Designing a minibinder against a BLUF domain protein

The surface covered here belongs to a BLUF domain protein from Brevundimonas subvibrioides. It consists of a helix that mixes hydrophobic and charged side chains, together with neighboring loops. The binder is a 94-residue helical protein.

Target sequence: MSAANLEQLVYVSTSAVPLRSIMDVSDILEESARHNPANNITGALAFTQTRFVQLLEGSAGSIDVLLLRLMIDPRHADLVVIDRIPVETRSFPDWHMISPLFTPSGQARLDVLVANEMLPIEAFRLLLLEMIAEQALPAIAPRRRRRT

Starting binder: MKELLEAIKEFLEDEDEDLYSLERVVQQVLNEVNEAEGDSEDEELVEKIREVFKEARKEFVKEQRENPDDNEEELMKILIKLLKEIVALLEEAQ

Structure prediction before any mutation:
């Protein structure tokens, strides 16, 4: 049922408010953490000062339901689905929704990617994977693959 | 959560923090707390931590709005308070 329908979706939207810090998006991340596990959705949320850029992974049905919720969410507008493709495996299997710790240079690269009319999806995905390796608390071991 | 607790406590012992470092630590803590899975005890603890985050967000946004040009010290105080409250909740759950 769901394994043969695994999809990856990337969208960009415009935030209703300036995004100056993690505190401006903490409620969105909390909501995702509450709802994504039940729908078996994984992914990553990045942002610029004005835009959200999100990569989502899940079954086609779960992605459809989440898109409907995203389209009516007043915290952003002008949602554009950049790409929605079938995939064999998840890029972010350990995170129902992570906000990667962008370095200043990583953030500059993200800003350039988001400024393109056609977001370079593979470059975005690789940048996300690079940034999730960043740590601010060096005493915590890096997150490992989930067994399930 | 033990590793998270000890990491936060160790970070707070360092008094040479700036807003950038504090925001990154807070972001990592948020990611770890939100991804915590487990039994009902972990979920209750996670919800208590989320409530503390929610209150800190209100204070943070209010300070940014009211003092947009000179707020770094106050924003740092809010984030340090948040981390200390999270430590207290994690210690209570031990």
């Amino acid at each position: 049922m769901s394994a043969a329908n695994l999809e990856q979706l990337v969208y960009v939207s415009t935030s209703a408010v300036p995004l100056r810090s993690i505190m401006d998006v903490s409620d969105i991340l909390e909501e995702s953490a509450r709802h994504n596990p039940a729908n078996n959705i994984t992914g990553a949320l990045a942002f610029t000062q004005t835009r959200f850029v999100q990569l989502l992974e899940g079954s086609a049905g779960s992605i459809d339901v989440l898109l409907l919720r995203l389209m009516i969410d007043p915290r952003h507008a002008d949602l554009v689905v950049i790409d929605r493709i079938p995939v064999e495996t998840r890029s972010f299997p350990d995170w129902h929704m992570i906000s990667p710790l962008f370095t200043p240079s990583g953030q500059a690269r993200l800003d350039v990617l988001v400024a393109n009319e056609m977001l370079p999806i593979e470059a975005f995905r690789l940048l996300l994977l690079e940034m999730i390796a960043e740590q601010a608390l060096p005493a915590i071991a890096p997150r490992r693959r989930r067994r399930t | 959560m033990k590793e998270l607790l000890e990491a936060i406590k160790e970070f707070l012992e360092d008094e040479d923090e700036d807003l950038y470092s504090l925001e990154r630590v807070v972001q990592q803590v948020l990611n770890e707390v939100n991804e915590a899975e487990g039994d009902s005890e972990d979920e209750e603890l996670v919800e208590k931590i989320r409530e503390v985050f929610k209150e800190a967000r209100k204070e943070f946004v209010k300070e940014q709005r009211e003092n947009p040009d000179d707020n770094e010290e106050e924003l740092m105080k809010i984030l340090i308070k948040l981390l200390k409250e999270i430590v207290a909740l994690l210690e209570e759950a031990q």

All structures and effects on binding here come from computation, with nothing measured. Each mutant is compared with the parent sequence, meaning the best design so far. Mutations always refer to the binder.

1. Y20E+E23D+E35K+K54R. Binder Y20 grazes the target's F102 to P104, E23 brushes its R20 to I22, E35 meets its W95, H96 and R143, and K54 has no stable partner. Predicted affinity increases, and this becomes the parent sequence. The pose shifts: D23 hydrogen bonds to target S21 and the I22 backbone, R54 forms a salt bridge with target E30, K35 keeps only W95, and E20 is free. The new polar links plausibly outweigh the lost contacts.

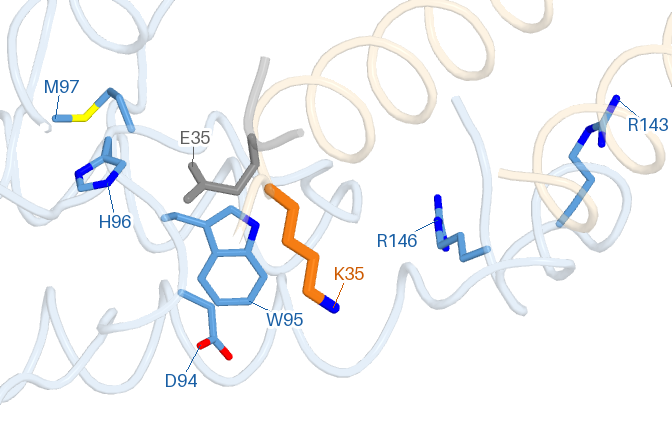
E35K near target W95, H96 and R143, with the old side chain gray, the new one orange and target residues blue. Dashes in these pictures mark polar contacts in a single prediction; the text goes by what most predictions agree on, which may be fewer bonds.

2. Q27Y+Q28N+F60L. In helix 2, Q27 lies against target I22 and L101 and hydrogen bonds to the S99 and P100 backbone, while Q28 touches target L101 and I140. In helix 3, F60 covers target S21 and M23. The mutant is far less likely to bind, by the model. No reliable pose emerges, so it is only a guess that tyrosine crowds the target's loop.

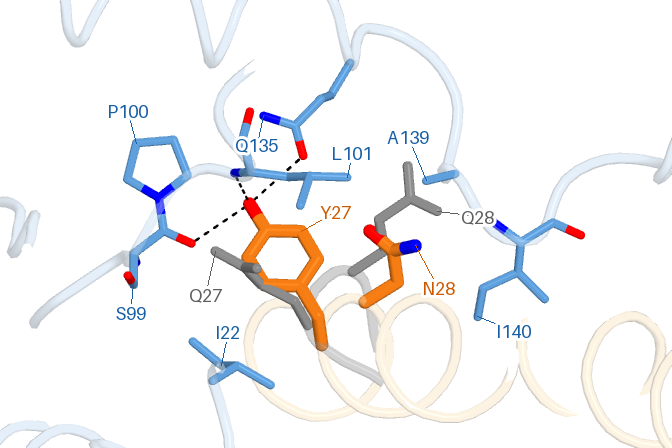
Q27Y and Q28N with target I22, S99, P100, L101 and I140.

3. D23S+V26M+E32Q+F53I. Binder D23 bonds to target S21 and I22, V26 rests on that same I22, F53 meets target M23, and E32 has no lasting contact. The set is predicted to be very harmful. The model cannot place this binder with confidence, perhaps because several neighbors of target S21 to M23 change at once.

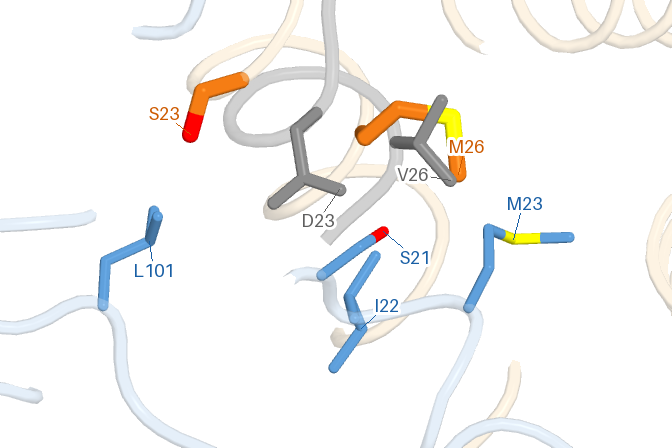
D23S and V26M, laid onto the parent's pose, beside target S21, I22 and M23.

4. V26I+K35V+E37F+F60L. The binder's V26 touches target I22, K35 target W95, and F60 target S21 and M23; E37, in a loop, has no partner. Predicted affinity decreases sharply. I26 reaches M23 as well, V35 keeps W95 and F37 finds nothing. However, L60 loses S21, and binder L30 and L79 lose target I22 and M23 respectively, suggesting a disturbed fit around this hydrophobic pair.

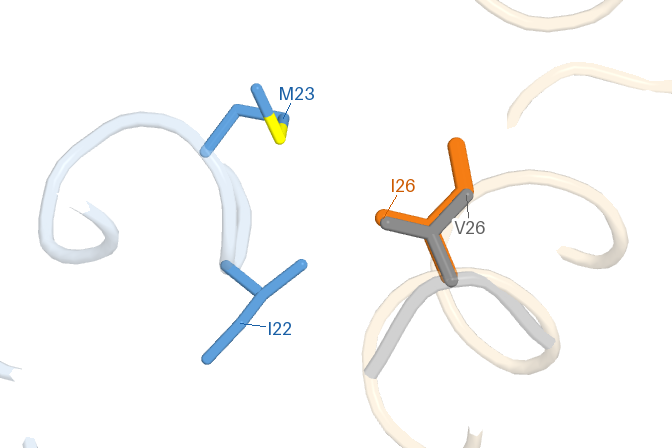
V26I next to target I22 and M23.

5. D23E+Q28V+N34S+F60I. Binder D23 and F60 both meet target S21, Q28 lies against target L101 and I140, and N34 against target A33. The changes are predicted to destabilize the complex greatly. E23 makes none of aspartate's hydrogen bonds, I60 keeps only M23, V28 keeps only I140, and S34 merely skims the surface. The longer acid probably fits poorly, though it cannot be singled out.

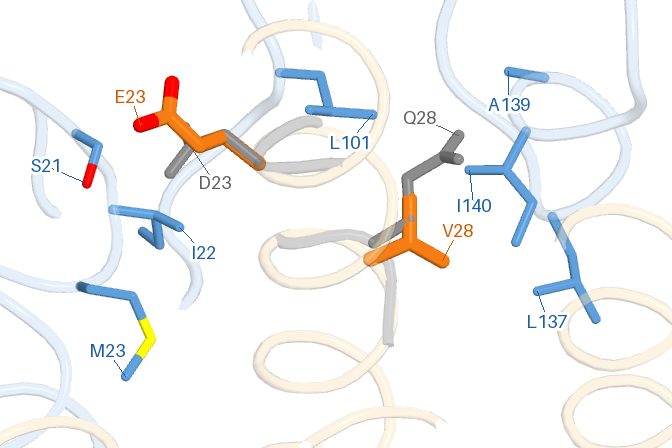
Q28V and D23E with target S21, I22, L101 and I140.

6. Q27M+Q28V+V29M+E47Q. Binder Q27 bonds to the backbone of target S99 and P100, Q28 touches target L101 and I140, V29 grazes that I140, and E47 pairs with target R34. The model makes binding much less likely. The pose moves, and M27 retains contact with I22 and L101 but loses the hydrogen bonds. V28 keeps I140, M29 is unengaged and Q47 loses the salt bridge. Removing these polar anchors is a likely cost.

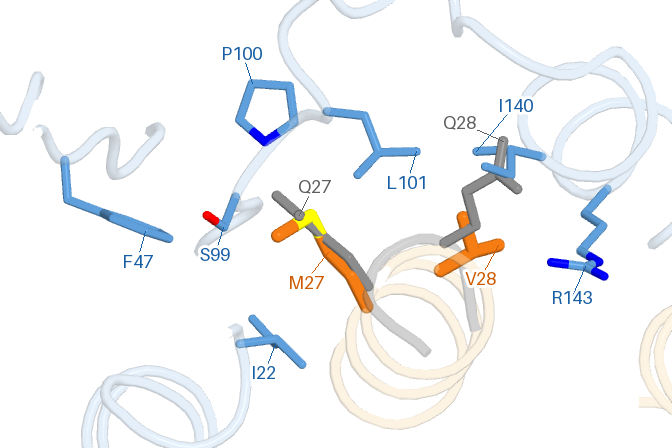
Q27M and Q28V among target I22, S99, P100, L101 and I140.

7. F11Y+E32D. Binder F11, in helix 1, only brushes target I140, and E32 holds nothing. The pair is predicted to be harmless, but the parent stays. Y11 and D32 behave like the residues they replace, as might be expected of conservative changes at the rim.

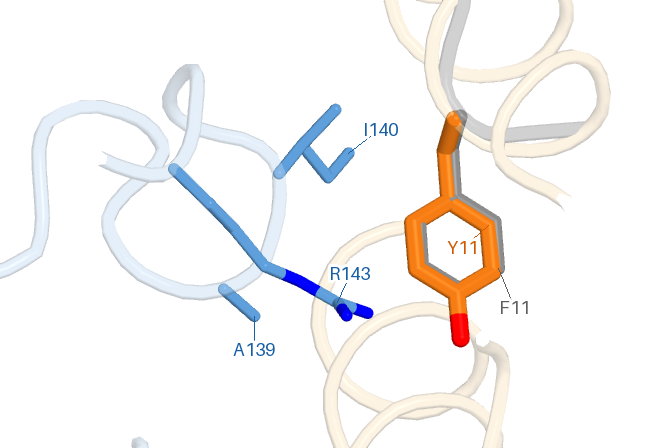
F11Y near target A139, I140 and R143.

8. E20Q+E32A. Neither of these helix 2 glutamates touches the target consistently. Predicted affinity is essentially unchanged, and the parent is kept. Q20 and A32 make no stable contact either, so these charges appear dispensable.

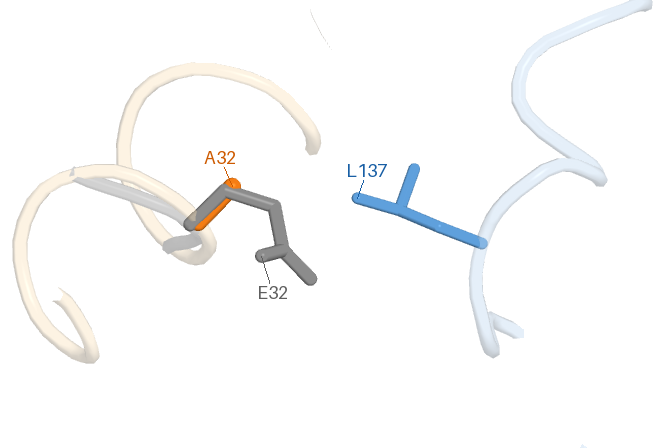
E32A and target L137.

9. Q27H+N34L. Binder Q27 sits between target I22 and L101, bonded to the S99 and P100 backbone, while N34 touches target A33. The pair is predicted to be helpful and is carried forward. H27 fits against I22, S99 and L101 and keeps the S99 backbone bond, which methionine could not make. L34 spreads across target L29, E30 and A33, probably burying more hydrophobic surface. Either mutation could account for the gain.

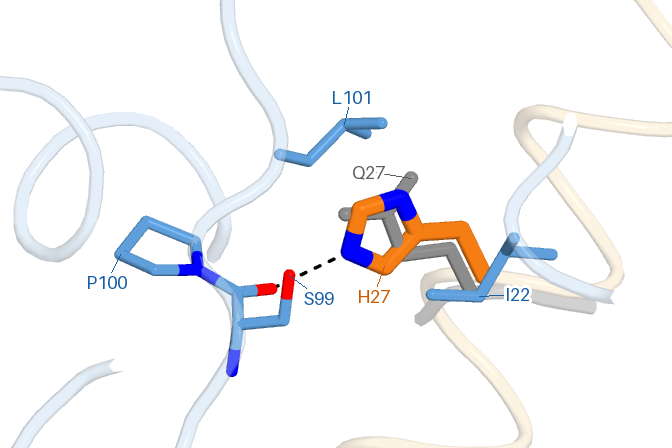
Q27H with target I22, S99, P100 and L101.

10. Q28V+E37L+R50L. Binder Q28 touches target L101 and I140 and bonds to its A139 backbone. E37 is free, and R50 lies on target E30, close to the like-charged R34. The set is predicted to stabilize the complex and gives the new parent sequence. V28 keeps only I140, L37 gains target A33 and R34, and L50 keeps E30 without the repulsion. Since Q28V also appears in mutants 5 and 6, the leucines are the likelier source of improvement.

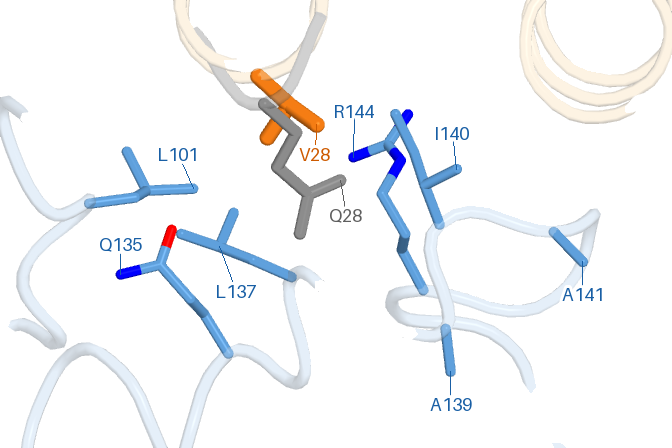
Q28V beside target L101, A139 and I140.

11. F11L+V26A+L37G+F53L. Binder V26 and F53 meet target I22 and M23 respectively, L37 covers target A33 and R34, and F11 is now out of contact. Predicted affinity decreases. A26 and L53 hardly reach their partners, and G37 and L11 hold nothing. Smaller side chains probably leave hydrophobic surface uncovered.

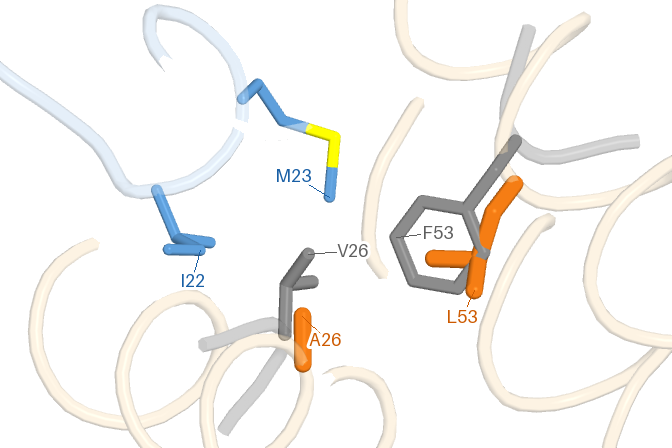
V26A and F53L facing target I22 and M23.

12. L50Y+L82Y. Binder L50 rests against target E30, and L82, in helix 4, against target M23. The model predicts that the pair is harmful. Y50 keeps E30, but binder L34 and R54 no longer pack against it, and Y82 loses M23. The larger rings may disrupt the fit of their neighbors.

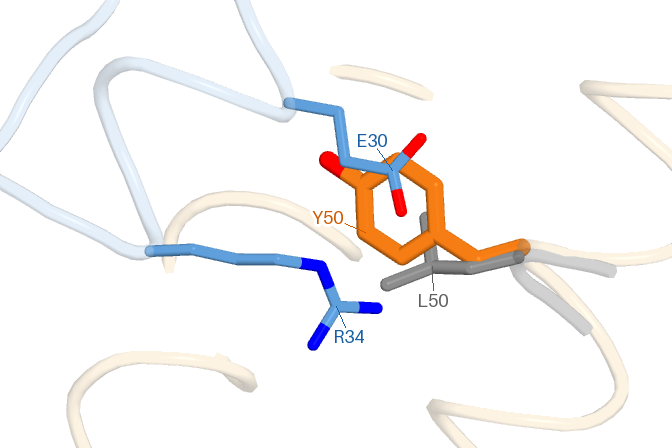
L50Y near target E30 and R34.

13. A7S+E10H+N31Q+L50K. Binder A7 touches target I140, E10 is free, N31 meets target I98 and bonds to its S99 backbone, and L50 lies on target E30. A large decrease in affinity is predicted. H10 gains a hydrogen bond to target R147, but S7 leaves I140, Q31 loses the backbone bond, and K50 returns positive charge beside R34. The lost bond and renewed repulsion are plausible causes.

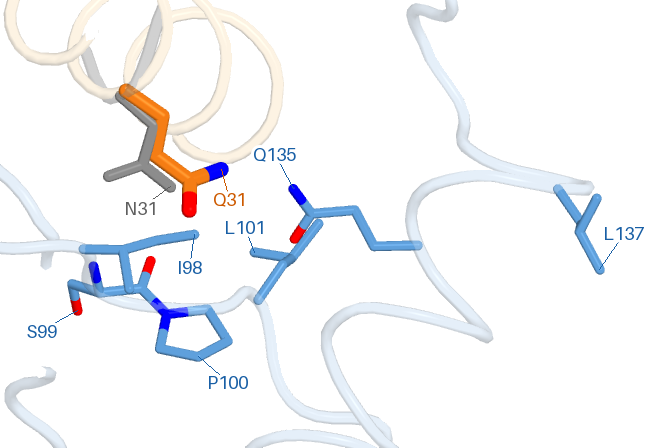
N31Q with target I98, S99, P100 and L101.

14. R24N+V25A+V29S. Binder R24 touches target L101 and bonds to its F102 backbone, while neither valine has a firm contact. The mutations are predicted to be harmless, and the parent stands. N24 keeps L101 without the bond, A25 meets target I140 and S29 grazes it. Binder V28 also gains L101, so new packing may offset the losses.

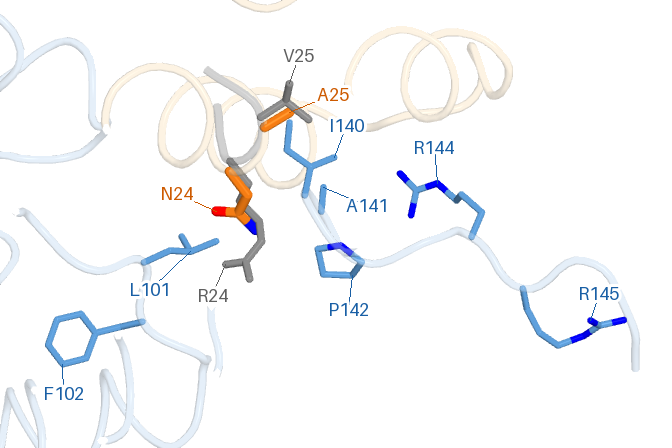
R24N and V25A near target L101, F102 and I140.

15. E10K+E32I+K35Q+V52H. Binder K35 lies against target W95, E32 brushes target L137, and E10 and V52 have no steady partner. By the model, binding is about as likely as before, so the parent is retained. Q35 keeps W95, K10 skims target P142, and I32 and H52 are unengaged. The W95 contact apparently needs no positive charge.

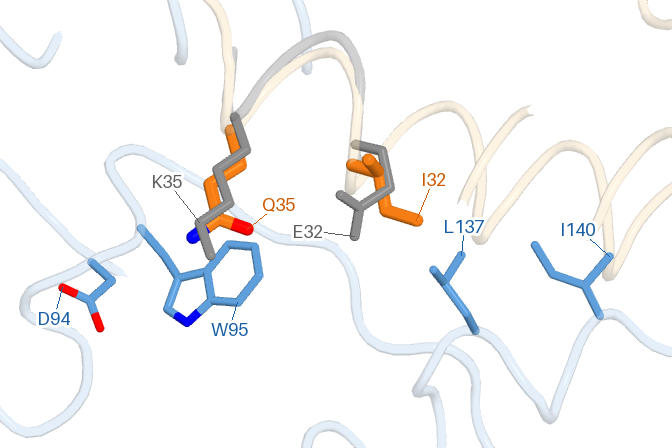
K35Q and E32I with target W95 and L137.

The best design is mutant 10, which carries Y20E+E23D+Q27H+Q28V+N34L+E35K+E37L+R50L+K54R. Its interface is modelled with confidence, and it is predicted to be far more likely to bind than the starting binder.

Final binder: MKELLEAIKEFLEDEDEDLESLDRVVHVVLNEVLKALGDSEDEELVEKILEVFREARKEFVKEQRENPDDNEEELMKILIKLLKEIVALLEEAQ

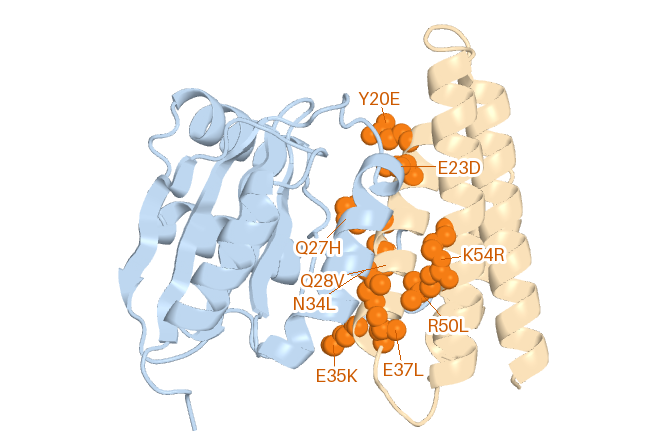
The final complex, with the target pale blue, the binder pale orange and side chains that differ from the start as orange spheres.

Because mutations always come in groups, preferences at single positions are inferences. Around target S21 to M23, the predictions favor a short hydrogen-bonding aspartate at binder position 23 and a hydrophobic cover from V26, L30, F53, F60, L79 and L82. At the target's S99 loop, they favor side chains that bond to the backbone, namely binder H27 and N31. Along target L29 to R34, they favor leucines at binder positions 34, 37 and 50, with binder R54 pairing with target E30 and binder E47 with target R34.

Binder positions 10, 11, 20, 24, 25, 29, 32, 35 and 52 appear tolerant. The predictions argue against resizing the residues that cover target I22 and M23, giving up the S99 backbone bonds, or placing tyrosine or a positive charge at binder position 50.